A histidine on the surface of phosphoglycolate phosphatase from Rhodobacterales offers a binder both a flat ring to rest against and nitrogens for hydrogen bonding. It lies within the site covered here by a minibinder of 68 residues. All structures and changes in binding come from computational prediction and scoring, with no laboratory measurement.

Target sequence: MTPPKLVIFDCDGVIVDSEPPTLDLLRDDFAAHGLDLTMADIERDYTGLLMANVAKKARENGAALPQDWVDSFYVKMFNRLRDGVPLIEGVRTVFEALDAAGIPYRVASNGPDAKMDITLGAYPDLHARLKGRIHSAHTHGTAKPDPELLLIAARAEGVAPEDCVMIDDSPSGCISARRAGIRCFGFDPTGDGARLVAEGAEHLRSMNELCARIGL

Starting binder: SRVVELMVQMFTPGTDDPEEIEKYRKKFEKSYEILKKVYKKQYGDDADDDDEEALDEFVMEMLFDNPN

Predicted starting complex, target first:
Amino acid sequence: MTPPKLVIFDCDGVIVDSEPPTLDLLRDDFAAHGLDLTMADIERDYTGLLMANVAKKARENGAALPQDWVDSFYVKMFNRLRDGVPLIEGVRTVFEALDAAGIPYRVASNGPDAKMDITLGAYPDLHARLKGRIHSAHTHGTAKPDPELLLIAARAEGVAPEDCVMIDDSPSGCISARRAGIRCFGFDPTGDGARLVAEGAEHLRSMNELCARIGL
Amino acid sequence: SRVVELMVQMFTPGTDDPEEIEKYRKKFEKSYEILKKVYKKQYGDDADDDDEEALDEFVMEMLFDNPN
């Protein structure tokens, strides 16, 4: 197998592991408002919802959430990210291997640059490696699942889509890669990857598998 | 708008400098207008009239890239 000429990474859930800390925060905040749930309850019943619907559902189940709770909780979530979130296991080793092979890498994210400055800023060596290589929907005016954000990243490196690889943990990222004609690994370390495979991705269970999967 | 001021609050918790706060406000006003266009491209004209709240929610979801 011929290695790619560019690897494109999503950030949240692929480089930085931001979701578990924010779900822990949600559980703890609900407990402070009178709704005691387990993490299994949170994962089953309070993921995949708009925050307004999270608040509505929690109130129906007994949480005494103030009227401004959604705004205040976004602030709490953002402050939690400032405290530092862990890296995805194996991602540092992947970046080291790509550097050793002379294969460039870039980030394509629906989040703003300023947020990634905070989450990646906790890891100055990785942040420095990614300087000038981050592509945000907030800057480019296009977002996944539209393919253009990925095509912008490929063009910035002068690489054809068929010579790129995308790593994303979301269906929207996998759809974006398919529409761009870019081979996609759907990163799902805890599940079977079925939602991502349905959108044309190859299931990636661990970052430790990636280098072998791309011919390194 | 409410979401722009919320983002300013999020990104300037340690400063009272009016110039720095206004710099972030202008940045997020631009970002909000950019995301308004993205929202309309993805959802069509259904969001035009009374959907400022839906647009605000979309912008906040994009800030976190992985809403729950």

The binder's helix 2 passes over that histidine, His138. Helix 1 lies along the target's Tyr74, Val75 and Phe78, while helix 3 and the tail after it approach the target's acidic Asp10 and Asp12. Each candidate is made from, and compared with, the incumbent, the best design so far.

## Candidate 1

K41A, L63K, D65S and N68L together score far below the starting design. In the incumbent, Lys41 pairs with the target's Asp146, Leu63 rests on its Pro112, and Asp65 hydrogen-bonds to its Ser109, while the binder's Asn68 only grazes the surface. The candidate cannot be placed reliably, so its new contacts are unknown.

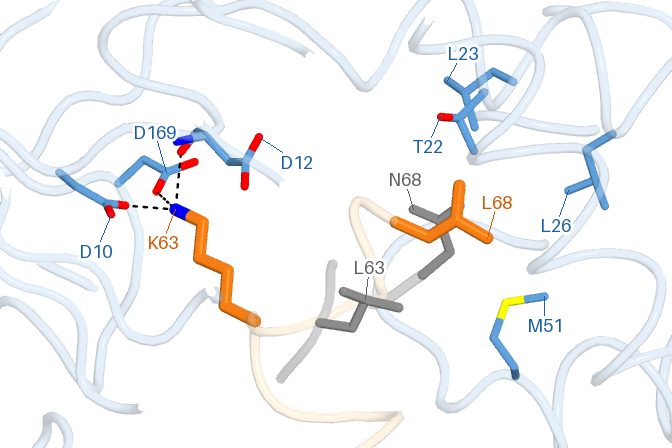
N68L and L63K are shown with target residues including Asp12, Met51 and Asp169, with old side chains gray, new ones orange and the target's blue. These views use one predicted model apiece and draw its polar contacts as dashes; the description keeps to bonds found in a majority of the models.

## Candidate 2

M10I, in helix 1, is predicted to strengthen binding and is carried forward. Like methionine, isoleucine sits against the target's Tyr74, Val75 and Phe78, with a backbone hydrogen bond to Arg82. Since the partners are unchanged, the gain may come from a stiffer, branched side chain fitting this hydrophobic patch better.

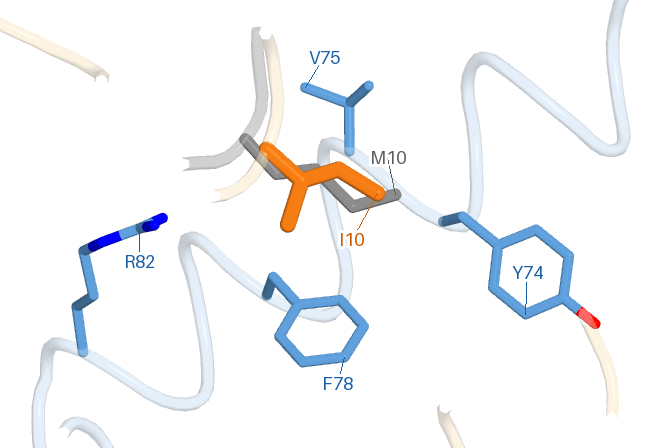
M10I is shown with the target's Tyr74, Val75, Phe78 and Arg82.

## Candidate 3

With I10K, L35M, V38K and E61F, the design is far inferior by the score. The original residues lie against the target's Phe78 patch, His138, Gly141 and Leu50, respectively, and no dependable model shows where their replacements go. Burying a lysine's charge in the hydrophobic patch is one plausible cost.

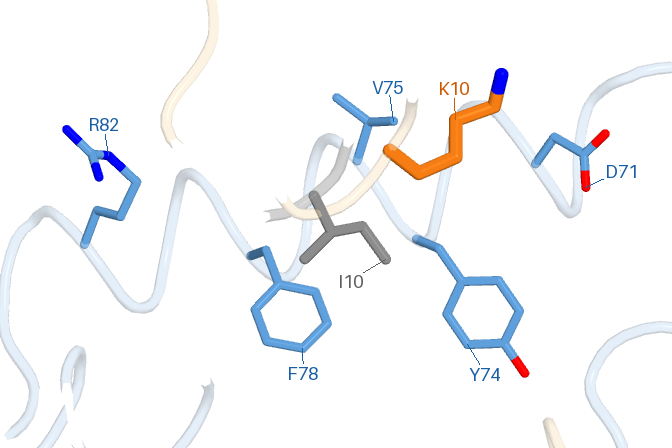
I10K appears with the target's Asp71, Tyr74, Val75, Phe78 and Arg82.

## Candidate 4

F28W, S31H, V38I and L63A score above the incumbent, and all are kept. On helix 2, Ile38 extends valine's contact with the target's Gly141 to Thr142 and Ala143, and Trp28 stays on the target's Ala114. His31 lacks serine's hydrogen bond to the target's His138, and Ala63 gives up leucine's packing against its Phe78 and Pro112. Wider coverage by Ile38 may outweigh these losses, though no substitution is tested alone.

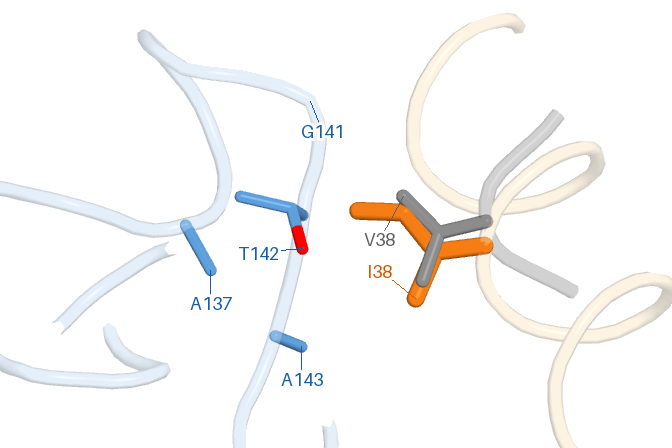
V38I is drawn with the target's Ala137, Gly141, Thr142 and Ala143.

## Candidate 5

L6A, Q42D, E61K and P67K are predicted to weaken binding greatly. Ala6 loses leucine's hold on the target's Asp71 and Tyr74, and Asp42 loses glutamine's hydrogen bond to its Ala143 backbone. Lys61 still meets the target's Leu50. Lys67 gains a salt bridge to the target's Asp169 and a hydrogen bond to its Asp12 backbone, so attractive new contacts do not guarantee a better score.

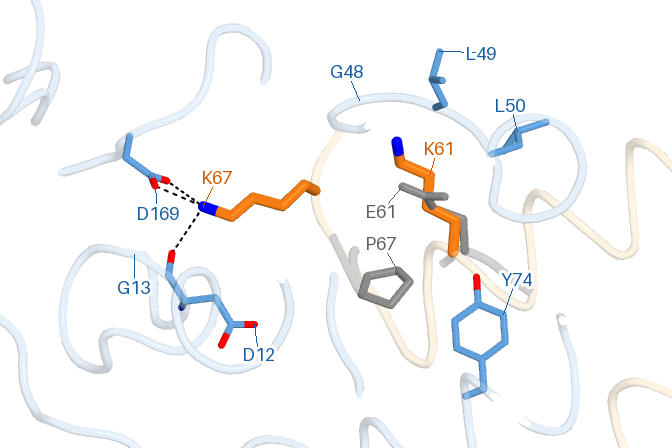
P67K and E61K are shown with the target's Asp12, Leu50 and Asp169, the old binder overlaid on the new pose.

## Candidate 6

The pair F11L and A63L scores far below the incumbent. On helix 1, Leu11 keeps the target's Phe78 and Ala114 but misses Pro112, Lys115 and Ile118, which phenylalanine reaches. Leu63 regains contact with the target's Pro112, yet this apparently cannot make up for the missing ring.

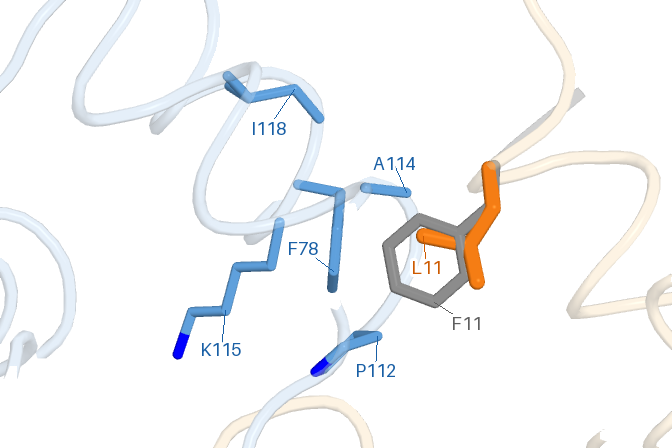
F11L appears among the target's Phe78, Pro112, Ala114, Lys115 and Ile118.

## Candidate 7

V3A with I10M is markedly inferior by the score. Neither residue at binder position 3 has a lasting target contact, and Met10 meets the same partners as Ile10. The result agrees with the earlier preference for isoleucine, although the contacts do not explain its size and V3A may contribute.

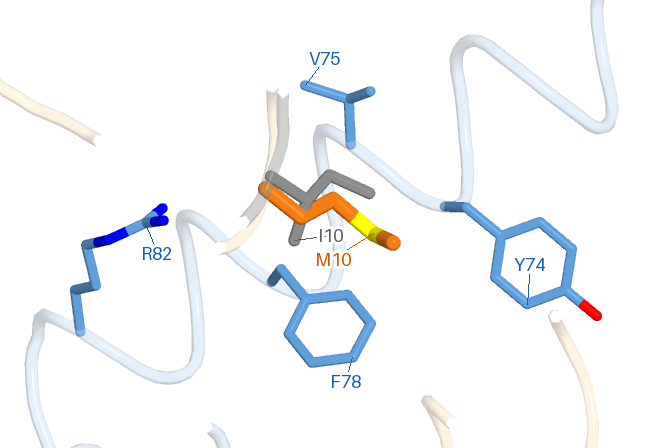
I10M is drawn with the target's Tyr74, Val75, Phe78 and Arg82.

## Candidate 8

M7L and P13G give a design that is superior by the score and becomes the incumbent. Binder position 7 stays clear of the target, and Gly13, in the loop after helix 1, only brushes the target's Arg82. Elsewhere, Trp28 gains contact with the target's Pro112 and His138, and Met62 with its Asn110, while helix 1 sheds some packing. The benefit may be indirect, with the helices settling differently.

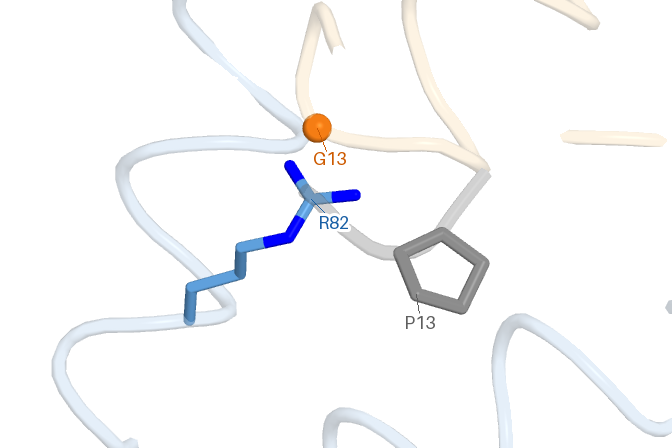
P13G is shown with the target's Arg82, the old binder overlaid on the new pose.

## Candidate 9

F11I and M60F bring a large drop in predicted binding. Ile11 retains the target's Phe78 and Ala114 and adds a backbone hydrogen bond to Arg82, but falls short of Ile118. On helix 3, Phe60 lies against the target's Tyr74 as methionine does. Losing the reach of Phe11 is again the likelier cause.

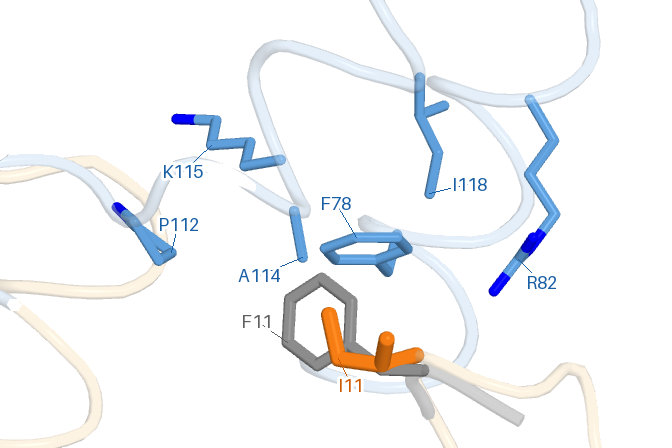
F11I appears with target residues including Phe78, Arg82, Ala114 and Ile118.

## Candidate 10

Combining L6V, I34L, Q42M and N66E puts the score far below the incumbent's. Val6 still touches the target's Asp71, and binder positions 42 and 66 remain peripheral. The clearest change is on helix 2, where Leu34 meets the target's Gly141 instead of His138, perhaps leaving that ring less well covered.

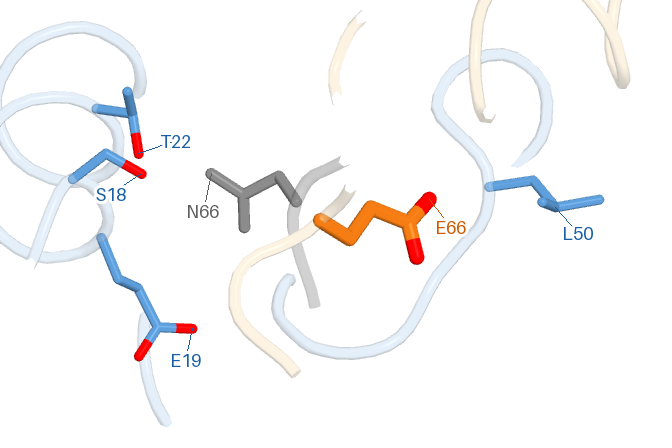
N66E is drawn with the target's Ser18, Glu19, Thr22 and Leu50.

## Candidate 11

L35Y and N66D are predicted to weaken binding sharply. Tyr35 keeps leucine's contact with the target's His138 and adds a hydrogen bond to its Asn110 backbone, while Asp66 loses an already faint contact. The binder's Glu61, Met62 and Asp65 lose hydrogen bonds, suggesting that the bulkier ring or the added charge disturbs helix 3 and the tail.

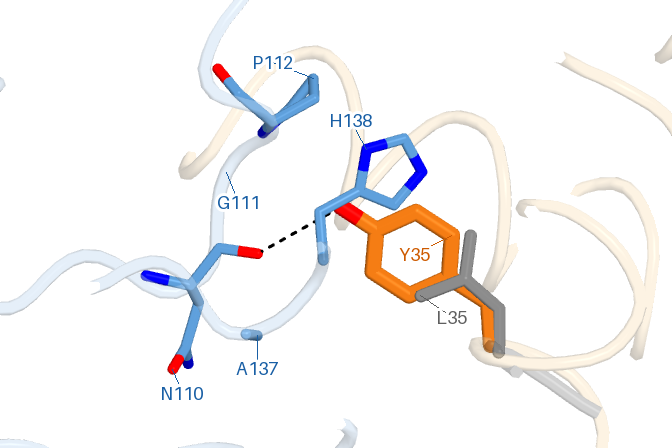
L35Y is shown with target residues including Asn110, Pro112 and His138.

## Candidate 12

By the score, M62R with D65A is far inferior. Arg62 keeps a backbone hydrogen bond to the target's His138 but loses methionine's packing there and on Asn110. Ala65 removes a negative charge near the target's Asp10 and Asp12, but also forfeits hydrogen bonds to Ser109, Gly111 and Lys115. Any relief from repulsion seems smaller than these combined losses.

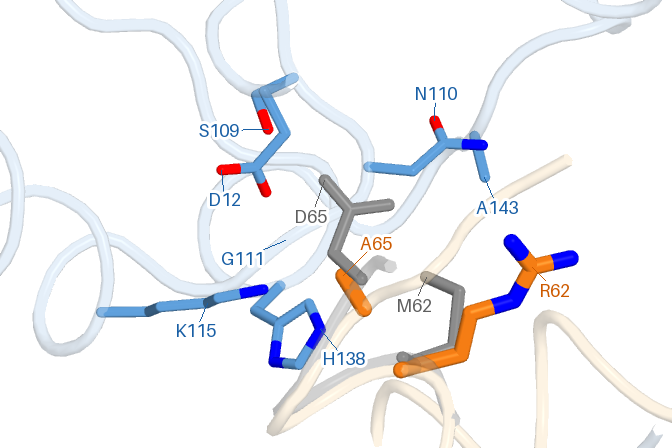
M62R and D65A appear with target residues including Asp12, Ser109, Asn110 and His138.

## Candidate 13

K41R and M62L score below the incumbent. Arg41 trades lysine's salt bridge with the target's Asp146 for a hydrogen bond to its Gly141 backbone. Leu62 keeps the target's Asn110 but shifts its packing from His138 to Ala143. Even conservative substitutions can change partners, and either shift could account for the decline.

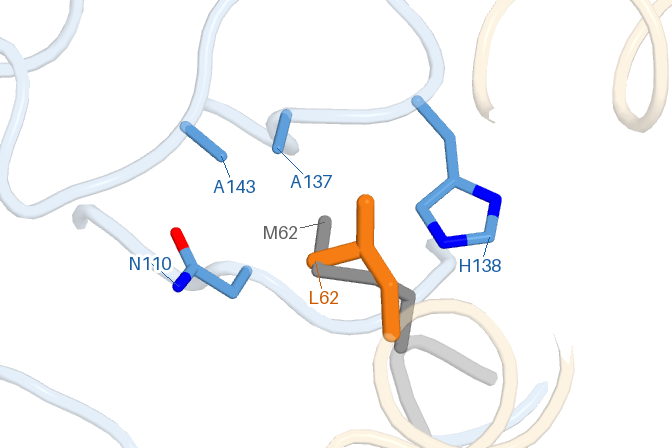
M62L is drawn with the target's Asn110, Ala137, His138 and Ala143.

## Candidate 14

With I38M and A63M, predicted binding is much weaker. Met38 covers the same target loop as isoleucine, and Met63 presses on the target's Pro112 and His138, which alanine only skims. Meanwhile the binder's Trp28, His31 and Met62 lose interactions, so the added bulk may crowd this region.

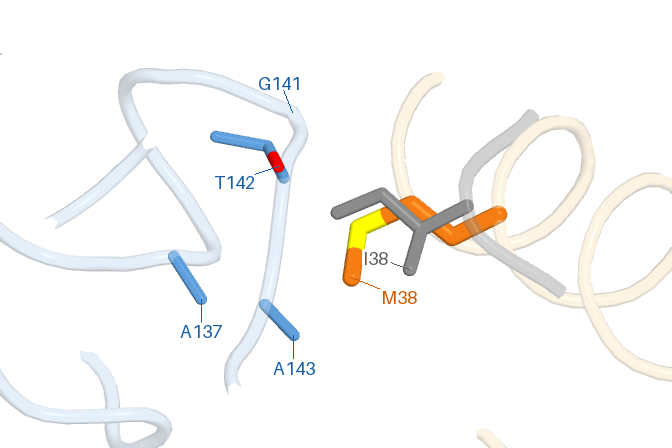
I38M is shown with the target's Ala137, Gly141, Thr142 and Ala143.

## Candidate 15

N66G scores about level with the incumbent, which stays. This tail asparagine only grazes the target's Ser18, Glu19, Thr22 and Lys115, and glycine remains near Lys115, so the side chain seems dispensable. His31 also loses its hydrogen bond to the target's His138 without evident cost.

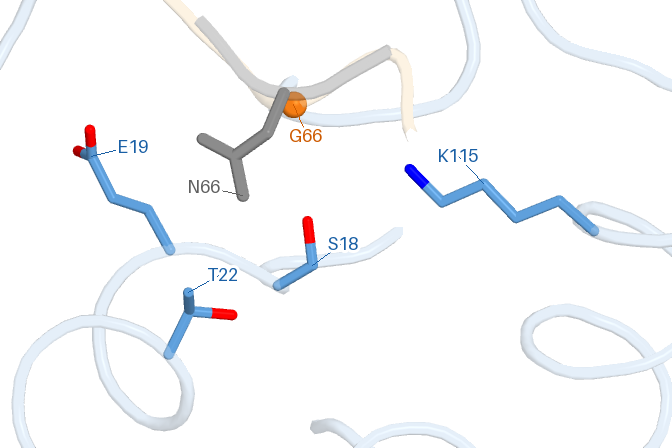
N66G appears with the target's Ser18, Glu19, Thr22 and Lys115.

## Candidate 16

Q9Y, H31K, Q42M and N66G leave predicted binding essentially unchanged and are not adopted. Tyr9 makes fuller contact with the target's Val75 than glutamine does, while Lys31 gives up histidine's packing and hydrogen bond at the target's His138. Binder positions 42 and 66 contribute little contact either way. The gain and loss may cancel, or both may be minor.

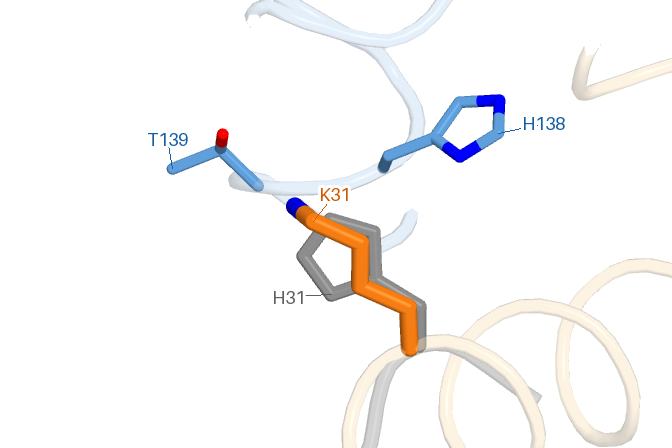
H31K is drawn with the target's His138 and Thr139.

## Candidate 17

R2K and F11L score far below the incumbent. Lys2 keeps arginine's charge but not its salt bridge to the target's Asp71. Leu11 holds the target's Phe78 and gains a backbone hydrogen bond to Arg82, but loses Ala114 and Ile118. Every replacement of Phe11 so far accompanies a large decline, although always alongside another substitution.

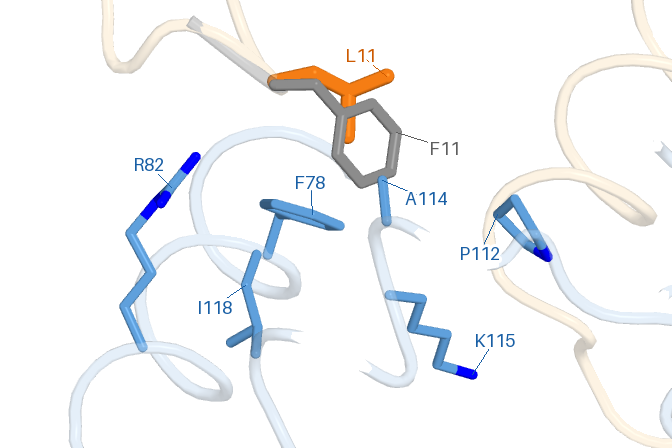
F11L is shown with target residues including Phe78, Arg82, Ala114 and Ile118.

## Candidate 18

E33K makes no appreciable difference to the score, and the incumbent stands. Neither glutamate nor lysine at this helix 2 position engages the target consistently, which probably explains why reversing the charge is tolerated.

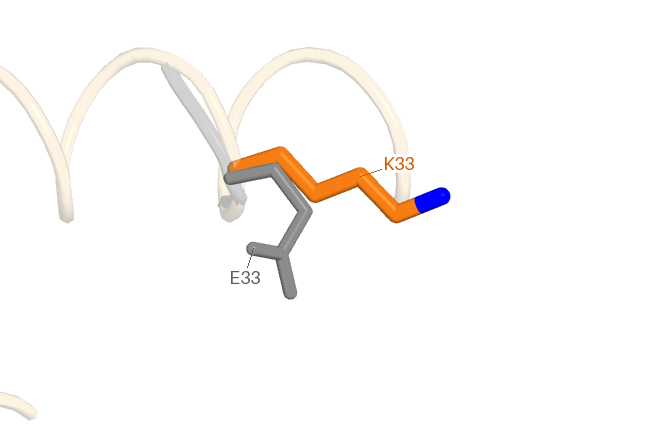
E33K is shown with no target residue near enough to draw.

## The resulting design

The best design is candidate 8, which carries M7L, M10I, P13G, F28W, S31H, V38I and L63A. It scores far above the start, and its interface is predicted with confidence.

Final binder: SRVVELLVQIFTGGTDDPEEIEKYRKKWEKHYEILKKIYKKQYGDDADDDDEEALDEFVMEMAFDNPN

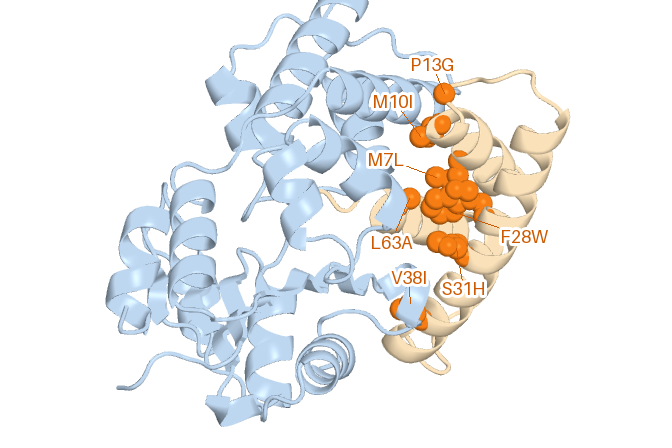
The final complex has the target in pale blue, the binder in pale orange and side chains that differ from the start as orange spheres.

## What the predictions favor

On helix 1, the predictions favor branched Ile10 against the target's Tyr74, Val75 and Phe78, the only gain traced to a single substitution. Beside it, they favor an aromatic Phe11 spanning the target's Phe78, Ala114 and Ile118, with Arg2 paired to the target's Asp71.

Around the target's His138, the preferred binder supplies hydrophobic Trp28, Ile34, Leu35 and Met62, with a small Ala63 nearby. Ile38 covers the target loop from Gly141 to Ala143, and Lys41 reaches its Asp146. Phe64, never varied, rests on the target's Tyr74, Met77 and Phe78, while polar Asp65 bonds to its Ser109 and Gly111 despite the neighboring acids.

The predictions argue against charge at binder positions 10 and 62, an aliphatic residue at 11, extra bulk at 35 or 63, and trimming Asp65, though each warning rests on combined substitutions. Binder positions 33 and 66 tolerate lysine and glycine, respectively. Overall, the predictions favor preserving the existing packing and hydrogen bonds over adding new contacts at their expense.